Editing a minibinder against a 4Fe-4S ferredoxin-type protein

The target, a 4Fe-4S ferredoxin-type domain-containing protein: MKIKEKFAYWKGVPREEIEWHPTIDETKCVGCGMCATSCGREVFGYNFENNKSYVANPYHCMVGCTSCESWCIYHAISFPDKEKVRDFIKRKNILEKAKKELKEKFKQK

The starting binder, 64 residues long: SMIKRMLIMGARNNFGSGESMRYAREIERLAERGDYEEALRIIVKNVSPEKAELFRHIYKRMMQ

The two are predicted to dock like this:
Amino acid sequence: MKIKEKFAYWKGVPREEIEWHPTIDETKCVGCGMCATSCGREVFGYNFENNKSYVANPYHCMVGCTSCESWCIYHAISFPDKEKVRDFIKRKNILEKAKKELKEKFKQK
Amino acid sequence: SMIKRMLIMGARNNFGSGESMRYAREIERLAERGDYEEALRIIVKNVSPEKAELFRHIYKRMMQ
Repeated sequence: MKIKEKFAYWKGVPREEIEWHPTIDETKCVGCGMCATSCGREVFGYNFENNKSYVANPYHCMVGCTSCESWCIYHAISFPDKEKVRDFIKRKNILEKAKKELKEKFKQK
Repeated sequence: SMIKRMLIMGARNNFGSGESMRYAREIERLAERGDYEEALRIIVKNVSPEKAELFRHIYKRMMQ
């Protein structure tokens, strides 16, 4: 799935590395279209055959944004825990440090 | 009503900055007084063809 260039990065990190986006429970979605008509980052699509919204571009979602969850009065939209995003950033920093240390080790020959 | 909410929320989120904010204010004014068809007309004229089709579809469903 291609990300529009203007949404491809979050604070210098490739956006696809961060798992932050809505999930739609189709059993709760009534097809009111509020999320698809109102999201300005084109995260949602709408299926005209079954009249349900779906997540078309998950990585267009702004990291930390939960506006669509508030709009959905049928509670069909959910998000991951914000602590999981914070934990991912911490792990990424740990991995970059370990990668740097391995490079330093092999260069001392 | 759900139609009113869809029109107002759609206006705020599609025209929420810069010069386009005048569209949002007009759409909200129309929707608040029940002029839903005119509010919709402004929206569909000023969004992408794909989004216009979606707004028309949802509106038609809500009017049934």

Binder helix 1 lies against target M34, T37, S38, W71 and Y74, while helix 4 meets the target's G31 to C39 stretch, Y46, F48 and N51. Every structure and outcome here comes from computation, not from measured affinities. Each mutant is made from the best design so far, and edits always name binder residues.

Problem. E37, in helix 3, has no steady target contact. Sort E37->D into one of three predicted bins: stronger binder, weaker binder or no change.

Solution. No change. D37 keeps the charge and also stays off the target. The edit is dropped.

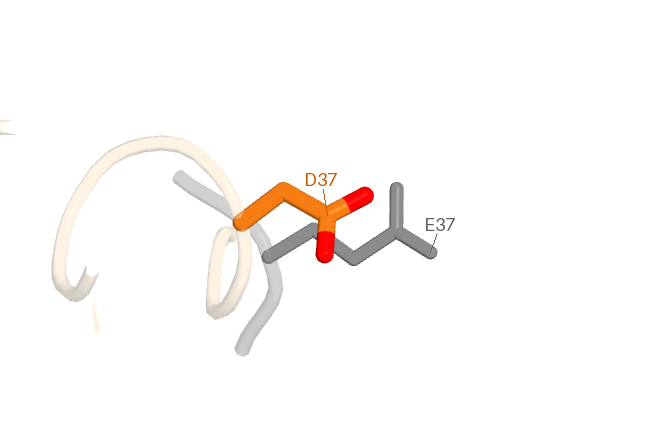
E37->D, with the old side chain gray and the new one orange; target residues, blue in these close-ups, are too distant to draw here. In every panel, a dashed line is a polar contact in that particular model; some don't hold up in repeat predictions, and the text doesn't count them.

Problem. K51, in helix 4, rests on target T37 and hydrogen-bonds to the C39 backbone. Rank K51->S against the best design so far: which is predicted to bind more strongly?

Solution. The existing design, which stays. The mutant finds no reliable pose. Serine is probably too short to lie across T37 and reach that backbone.

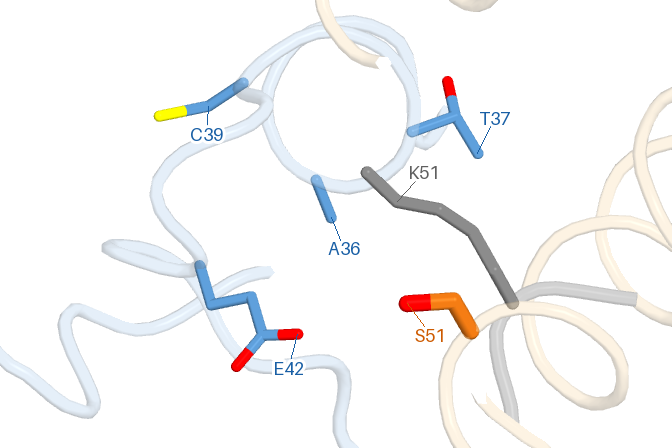
K51->S beside target A36, T37, C39 and E42.

Problem. I3, in helix 1, makes no lasting target contact. Is it true that I3->A would leave predicted binding unaffected?

Solution. Yes, essentially. A3 does not engage the target either, so the lost bulk seems dispensable. The edit is not kept.

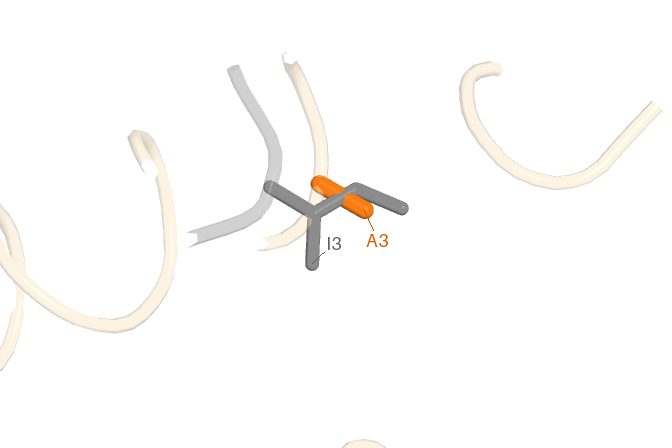
I3->A, with no target residue near enough to draw.

Problem. G10, in helix 1, grazes target S38, E32 in helix 2 is off the interface, and E53 in helix 4 leans on target F48. Does G10->A/E32->K/E53->K leave predicted binding unchanged?

Solution. Yes, so the edits are set aside. A10 and K32 make no steady contact, and K53 still leans on F48. That contact probably uses the side chain's carbon stem rather than its charge.

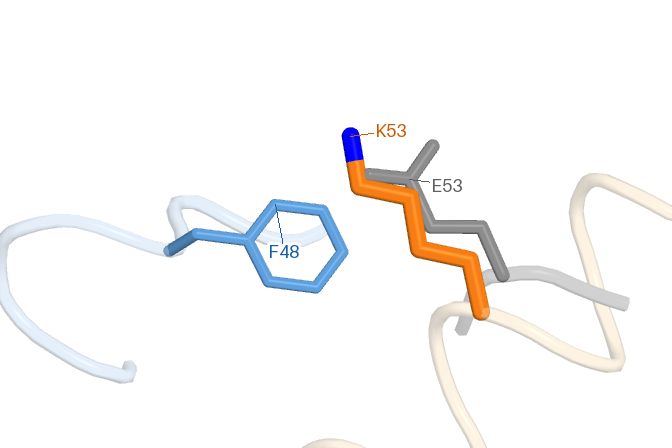
E53->K beside target F48.

Problem. G10 only brushes target S38. Is G10->D predicted to give a stronger binder, a weaker binder or no change?

Solution. No change, and glycine stays. D10 packs on target T37 and hydrogen-bonds to it and to the S38 backbone. Binder M9 gains target S38 and binder I58 gains T37, but binder R5 loses target M34 and its bond to W71, and binder N13 slips off W71. Gains and losses may cancel.

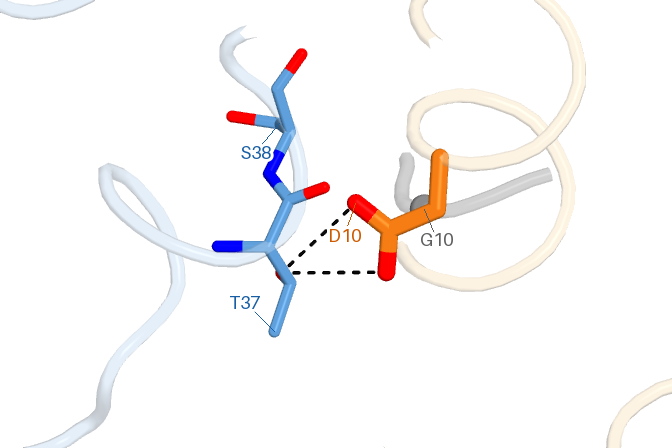
G10->D beside target T37 and S38.

Problem. In helix 4, E53 touches target F48, and I58 covers target C32, G33 and Y46. R61 hydrogen-bonds to target Y46 and the G31 backbone and rests on N51. Which ranks higher in predicted binding, E53->Q/I58->G/R61->E or the best design so far?

Solution. The existing design, by a wide margin. The mutant cannot be docked with confidence. Glycine removes a nonpolar side chain and can loosen a helix, and glutamate cannot donate arginine's hydrogen bonds, but the edits' shares are not separable.

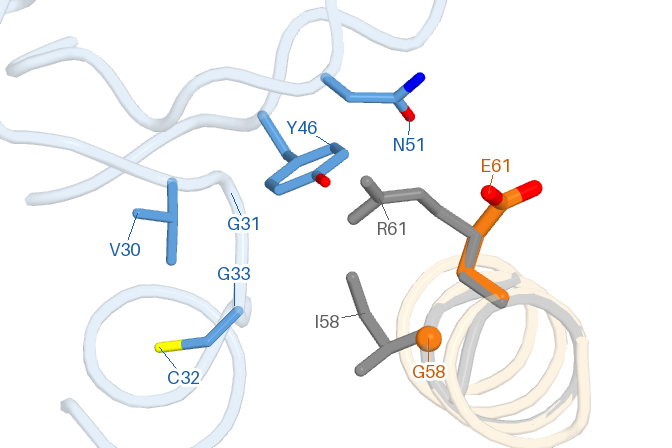
R61->E and I58->G, overlaid on the earlier design's pose, with target V30, G31, C32, G33, Y46 and N51.

Problem. R61 bonds to target G31 and Y46 and lies against N51. Would R61->Q leave predicted binding unaffected?

Solution. No, it would drop, so arginine stays. Q61 just skims target N51, and binder R5 loses its bond to the target W71 backbone. Glutamine seems to have neither the reach for arginine's bonds nor the bulk to pack in their place.

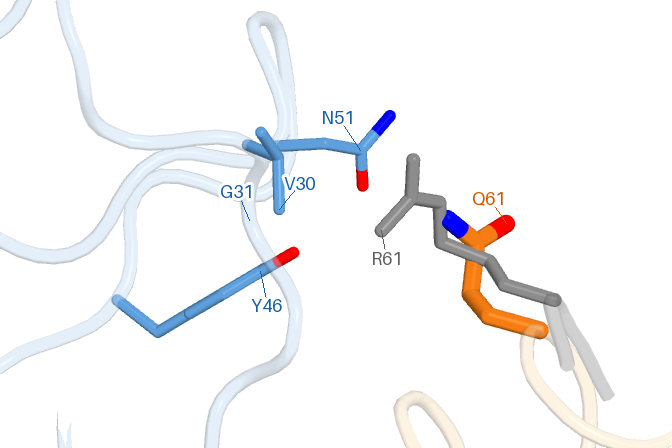
R61->Q beside target V30, G31, Y46 and N51.

Problem. I58 sits on target C32, G33 and Y46. Does I58->T leave modelled binding unchanged?

Solution. No, it goes down, and the edit is discarded. T58 touches target G33 and T37, leaving C32 and Y46. Binder R61 gains a bond to the target V30 backbone, but binder R5 and N13 lose target W71, and K51 loses its bond to target C39. A hydroxyl probably suits this largely nonpolar patch poorly.

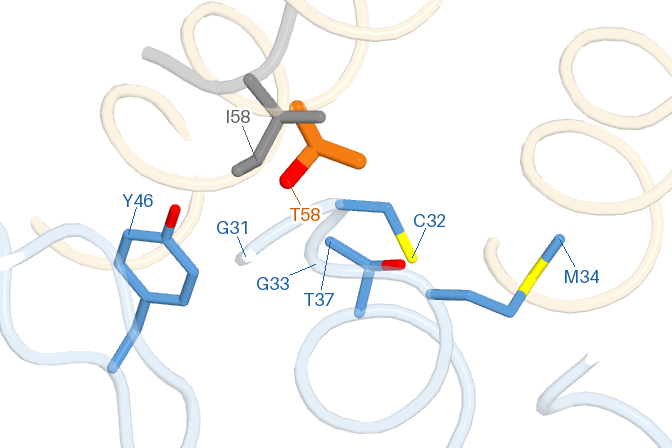
I58->T beside target G31 to M34, T37 and Y46.

Problem. R5, in helix 1, touches target M34 and bonds to the W71 backbone. L54, in helix 4, nestles among target A36, T37, Y46 and F48, while R61 engages target G31, Y46 and N51. Sort R5->W/L54->M/R61->Y by predicted binding: stronger, weaker or no change.

Solution. No change, and nothing is kept. W5 retains only M34, M54 retains all but F48, and Y61 packs on N51 without arginine's bonds. Binder M2 gains target C32. Nonpolar packing may offset the missing bonds, so arginine at 61 is not indispensable in every setting.

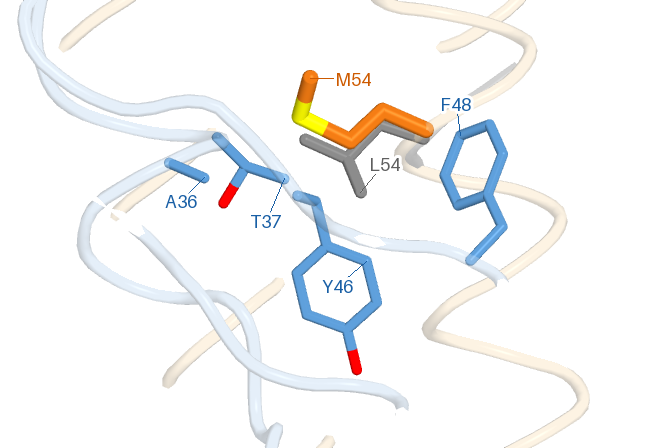
L54->M beside target A36, T37, Y46 and F48.

Problem. In helix 1, M9 touches target M34 and W71, and N13 touches target S38 and W71. F55, in helix 4, lies on target T37. Rank M9->V/N13->M/F55->H against the best design so far for predicted binding.

Solution. They look equivalent, so the existing design stays. Each new side chain keeps its predecessor's partners, and binder K51 adds a bond to the target T37 backbone. These positions appear to accept varied shapes.

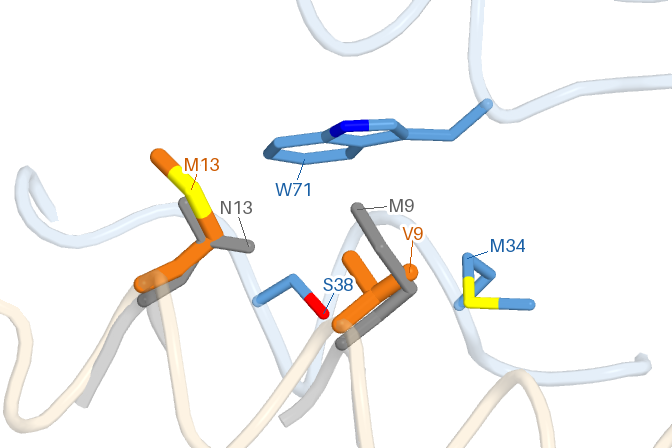
M9->V and N13->M beside target M34, S38 and W71.

Problem. E53 meets target F48, F55 meets target T37, and R61 meets target G31, Y46 and N51. Is it true that E53->R/F55->L/R61->M would leave predicted binding unaffected?

Solution. No, it would fall, and the edits are dropped. No dependable pose emerges. Methionine cannot make arginine's bonds, a plausible cause given the glutamine result, though the other edits may contribute.

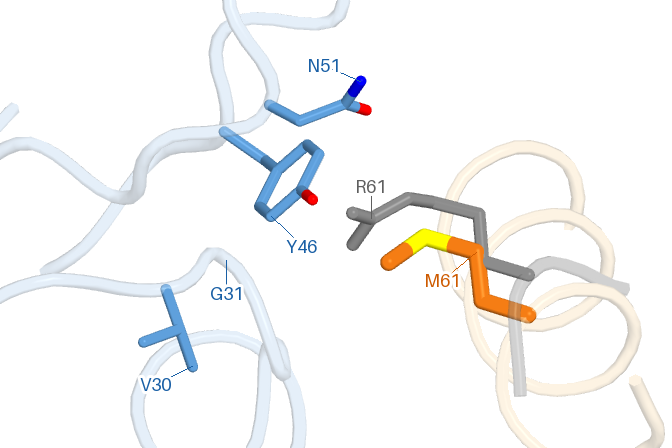
R61->M beside target V30, G31, Y46 and N51.

Problem. G10 grazes target S38, F55 rests on target T37, and I58 covers target C32, G33 and Y46. Does G10->A/F55->M/I58->V leave predicted binding unchanged?

Solution. Yes, and the edits are not kept. A10 brushes T37 and S38, M55 holds T37, and V58 holds C32 and Y46. Valine is shaped like threonine but lacks the hydroxyl, which supports a nonpolar preference at 58.

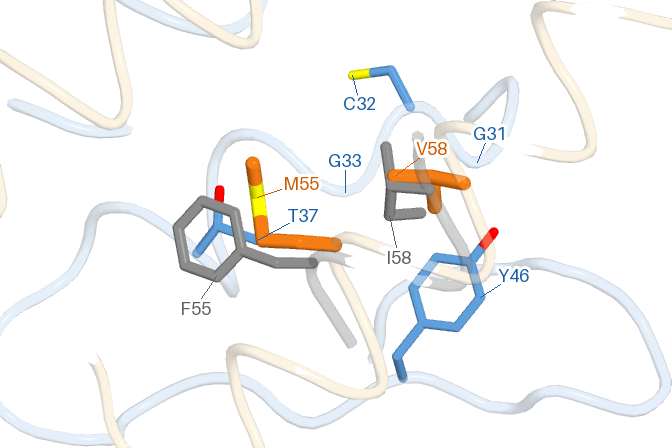
I58->V and F55->M beside target G31, C32, G33, T37 and Y46.

Problem. M6, in helix 1, lies on target M34, F55 on target T37, and I58 on target C32, G33 and Y46. Which predicted bin fits M6->I/F55->L/I58->V: stronger, weaker or no change?

Solution. Much stronger, and this becomes the best design so far. I6 touches both M34 and C32, and binder M2 also reaches C32. L55 keeps T37, while V58 only skims target G31, C32, G33 and Y46. These compact nonpolar side chains may let the helices seat better around C32, but no mutant isolates any of the edits.

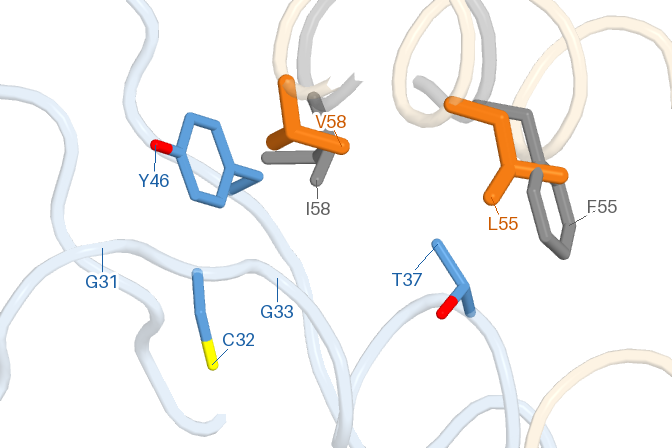
I58->V and F55->L beside target G31, C32, G33, T37 and Y46.

Problem. L54 is surrounded by target A36, T37, Y46 and F48. Which is expected to bind more strongly, L54->R or the best design so far?

Solution. The existing design, by far. The mutant has no trustworthy pose. A long, charged side chain probably cannot settle into this mostly nonpolar hollow.

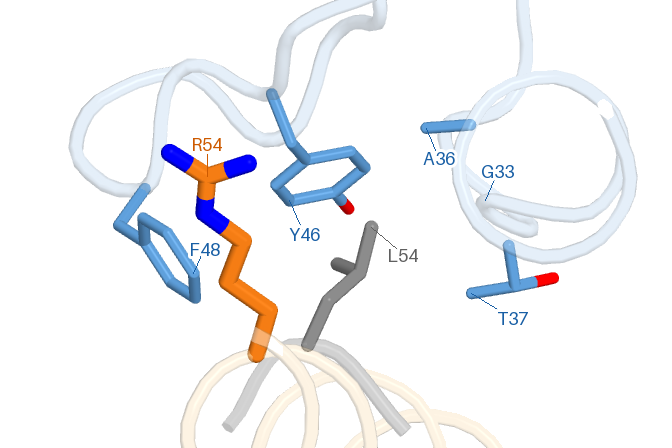
L54->R, overlaid on the earlier design's pose, with target G33, A36, T37, Y46 and F48.

Problem. K51 lies across target T37 and bonds to the C39 backbone. Would K51->L leave predicted binding unaffected?

Solution. No, it would drop sharply, so lysine stays. L51 still touches T37 but cannot make the bond, and binder I6 loses target C32. Together with serine, this suggests the position needs both length and a hydrogen-bond donor.

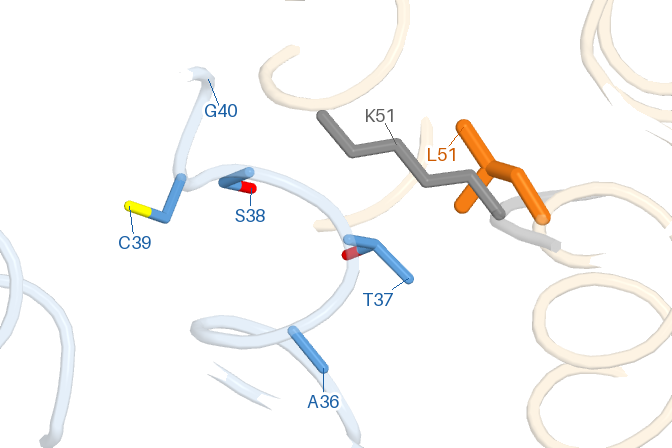
K51->L beside target A36 to G40.

Problem. M9 touches target M34 and W71, N14 in helix 1 bonds to the target T37 backbone, and R61 engages target G31, Y46 and N51. Does M9->H/N14->S/R61->N leave computed binding unchanged?

Solution. No, it falls steeply, and the edits are discarded. H9 keeps its partners and adds a bond to target S38, but S14 loses contact and N61 only grazes N51. Binder N13 leaves target W71, and K51 loses its bond to target C39. The shorter side chains at 14 and 61 are likely suspects, though this mutant cannot separate the edits.

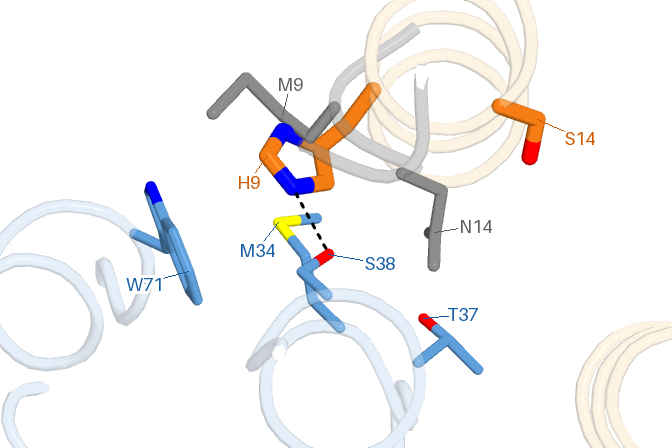
M9->H and N14->S beside target M34, T37, S38 and W71.

Problem. N13 touches target S38 and W71, and E53 touches target F48. H57, in helix 4, lies against target Y46 and F48 and bonds to N51. Sort N13->L/E53->D/H57->D by predicted binding: stronger, weaker or no change.

Solution. Much weaker, with no convincing pose, so nothing is kept. Short, charged aspartates probably cover the target's aromatic rings poorly, though no single edit can be blamed.

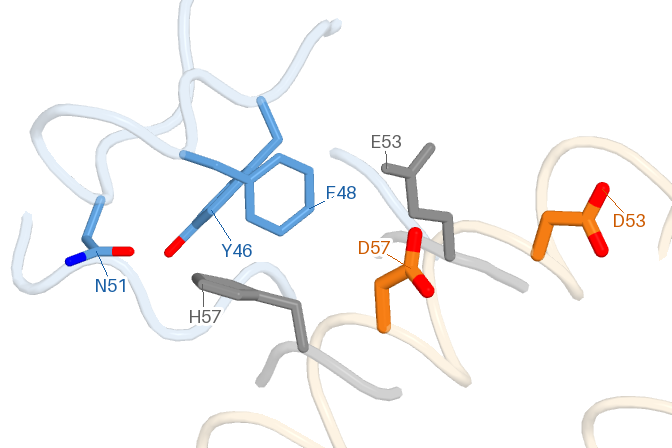
H57->D and E53->D beside target Y46, F48 and N51.

Problem. L54 contacts target A36, T37, Y46 and F48. Rank L54->I against the best design so far: which is predicted to bind more strongly?

Solution. The mutant appears stronger and is carried forward. I54 keeps T37, Y46 and F48 but gives up A36, and binder V58 now sits firmly on Y46. Branching nearer the backbone may fit the hollow better while keeping it nonpolar.

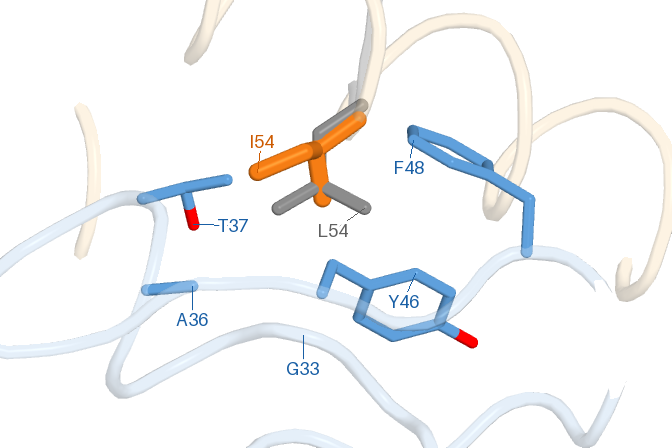
L54->I beside target G33, A36, T37, Y46 and F48.

The overall best design carries M6->I/L54->I/F55->L/I58->V, has a confidently modelled interface, and is predicted to bind far better than the start. Its sequence: SMIKRILIMGARNNFGSGESMRYAREIERLAERGDYEEALRIIVKNVSPEKAEILRHVYKRMMQ

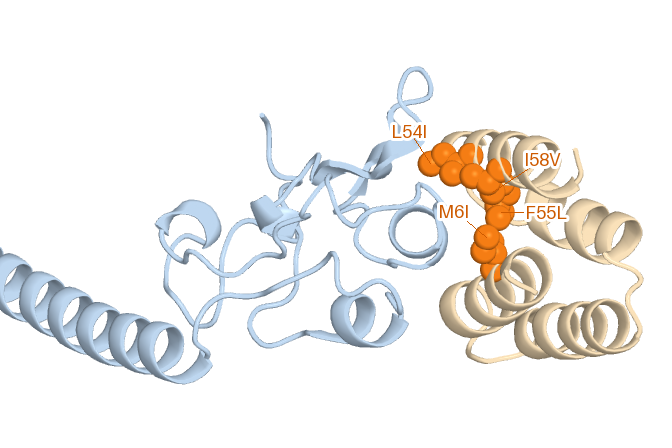
The final complex, with the target pale blue, the binder pale orange and side chains that differ from the start as orange spheres.

The predictions favor a compact nonpolar core. Binder I54 fits against target T37, Y46 and F48, and I6, L55 and V58, favored as a set, cover target C32, M34, T37 and Y46. Binder M2 and M62 also close around C32.

Around that core, they favor polar side chains with reach: binder K51 for the target C39 backbone and R61 for target G31 and Y46, although tyrosine at 61 is tolerated alongside other edits. Binder N14 and H57, bonded to target T37 and N51, also look worth keeping, on evidence from combined edits only. Binder positions 3, 10 and 37 tolerate the changes tried, and 9 and 13 allow some variety.

The predictions argue against arginine at 54, threonine at 58, serine or leucine at 51, and shorter polar side chains at 61. Added hydrogen bonds bring no predicted gain in these mutants, whereas refined nonpolar packing does.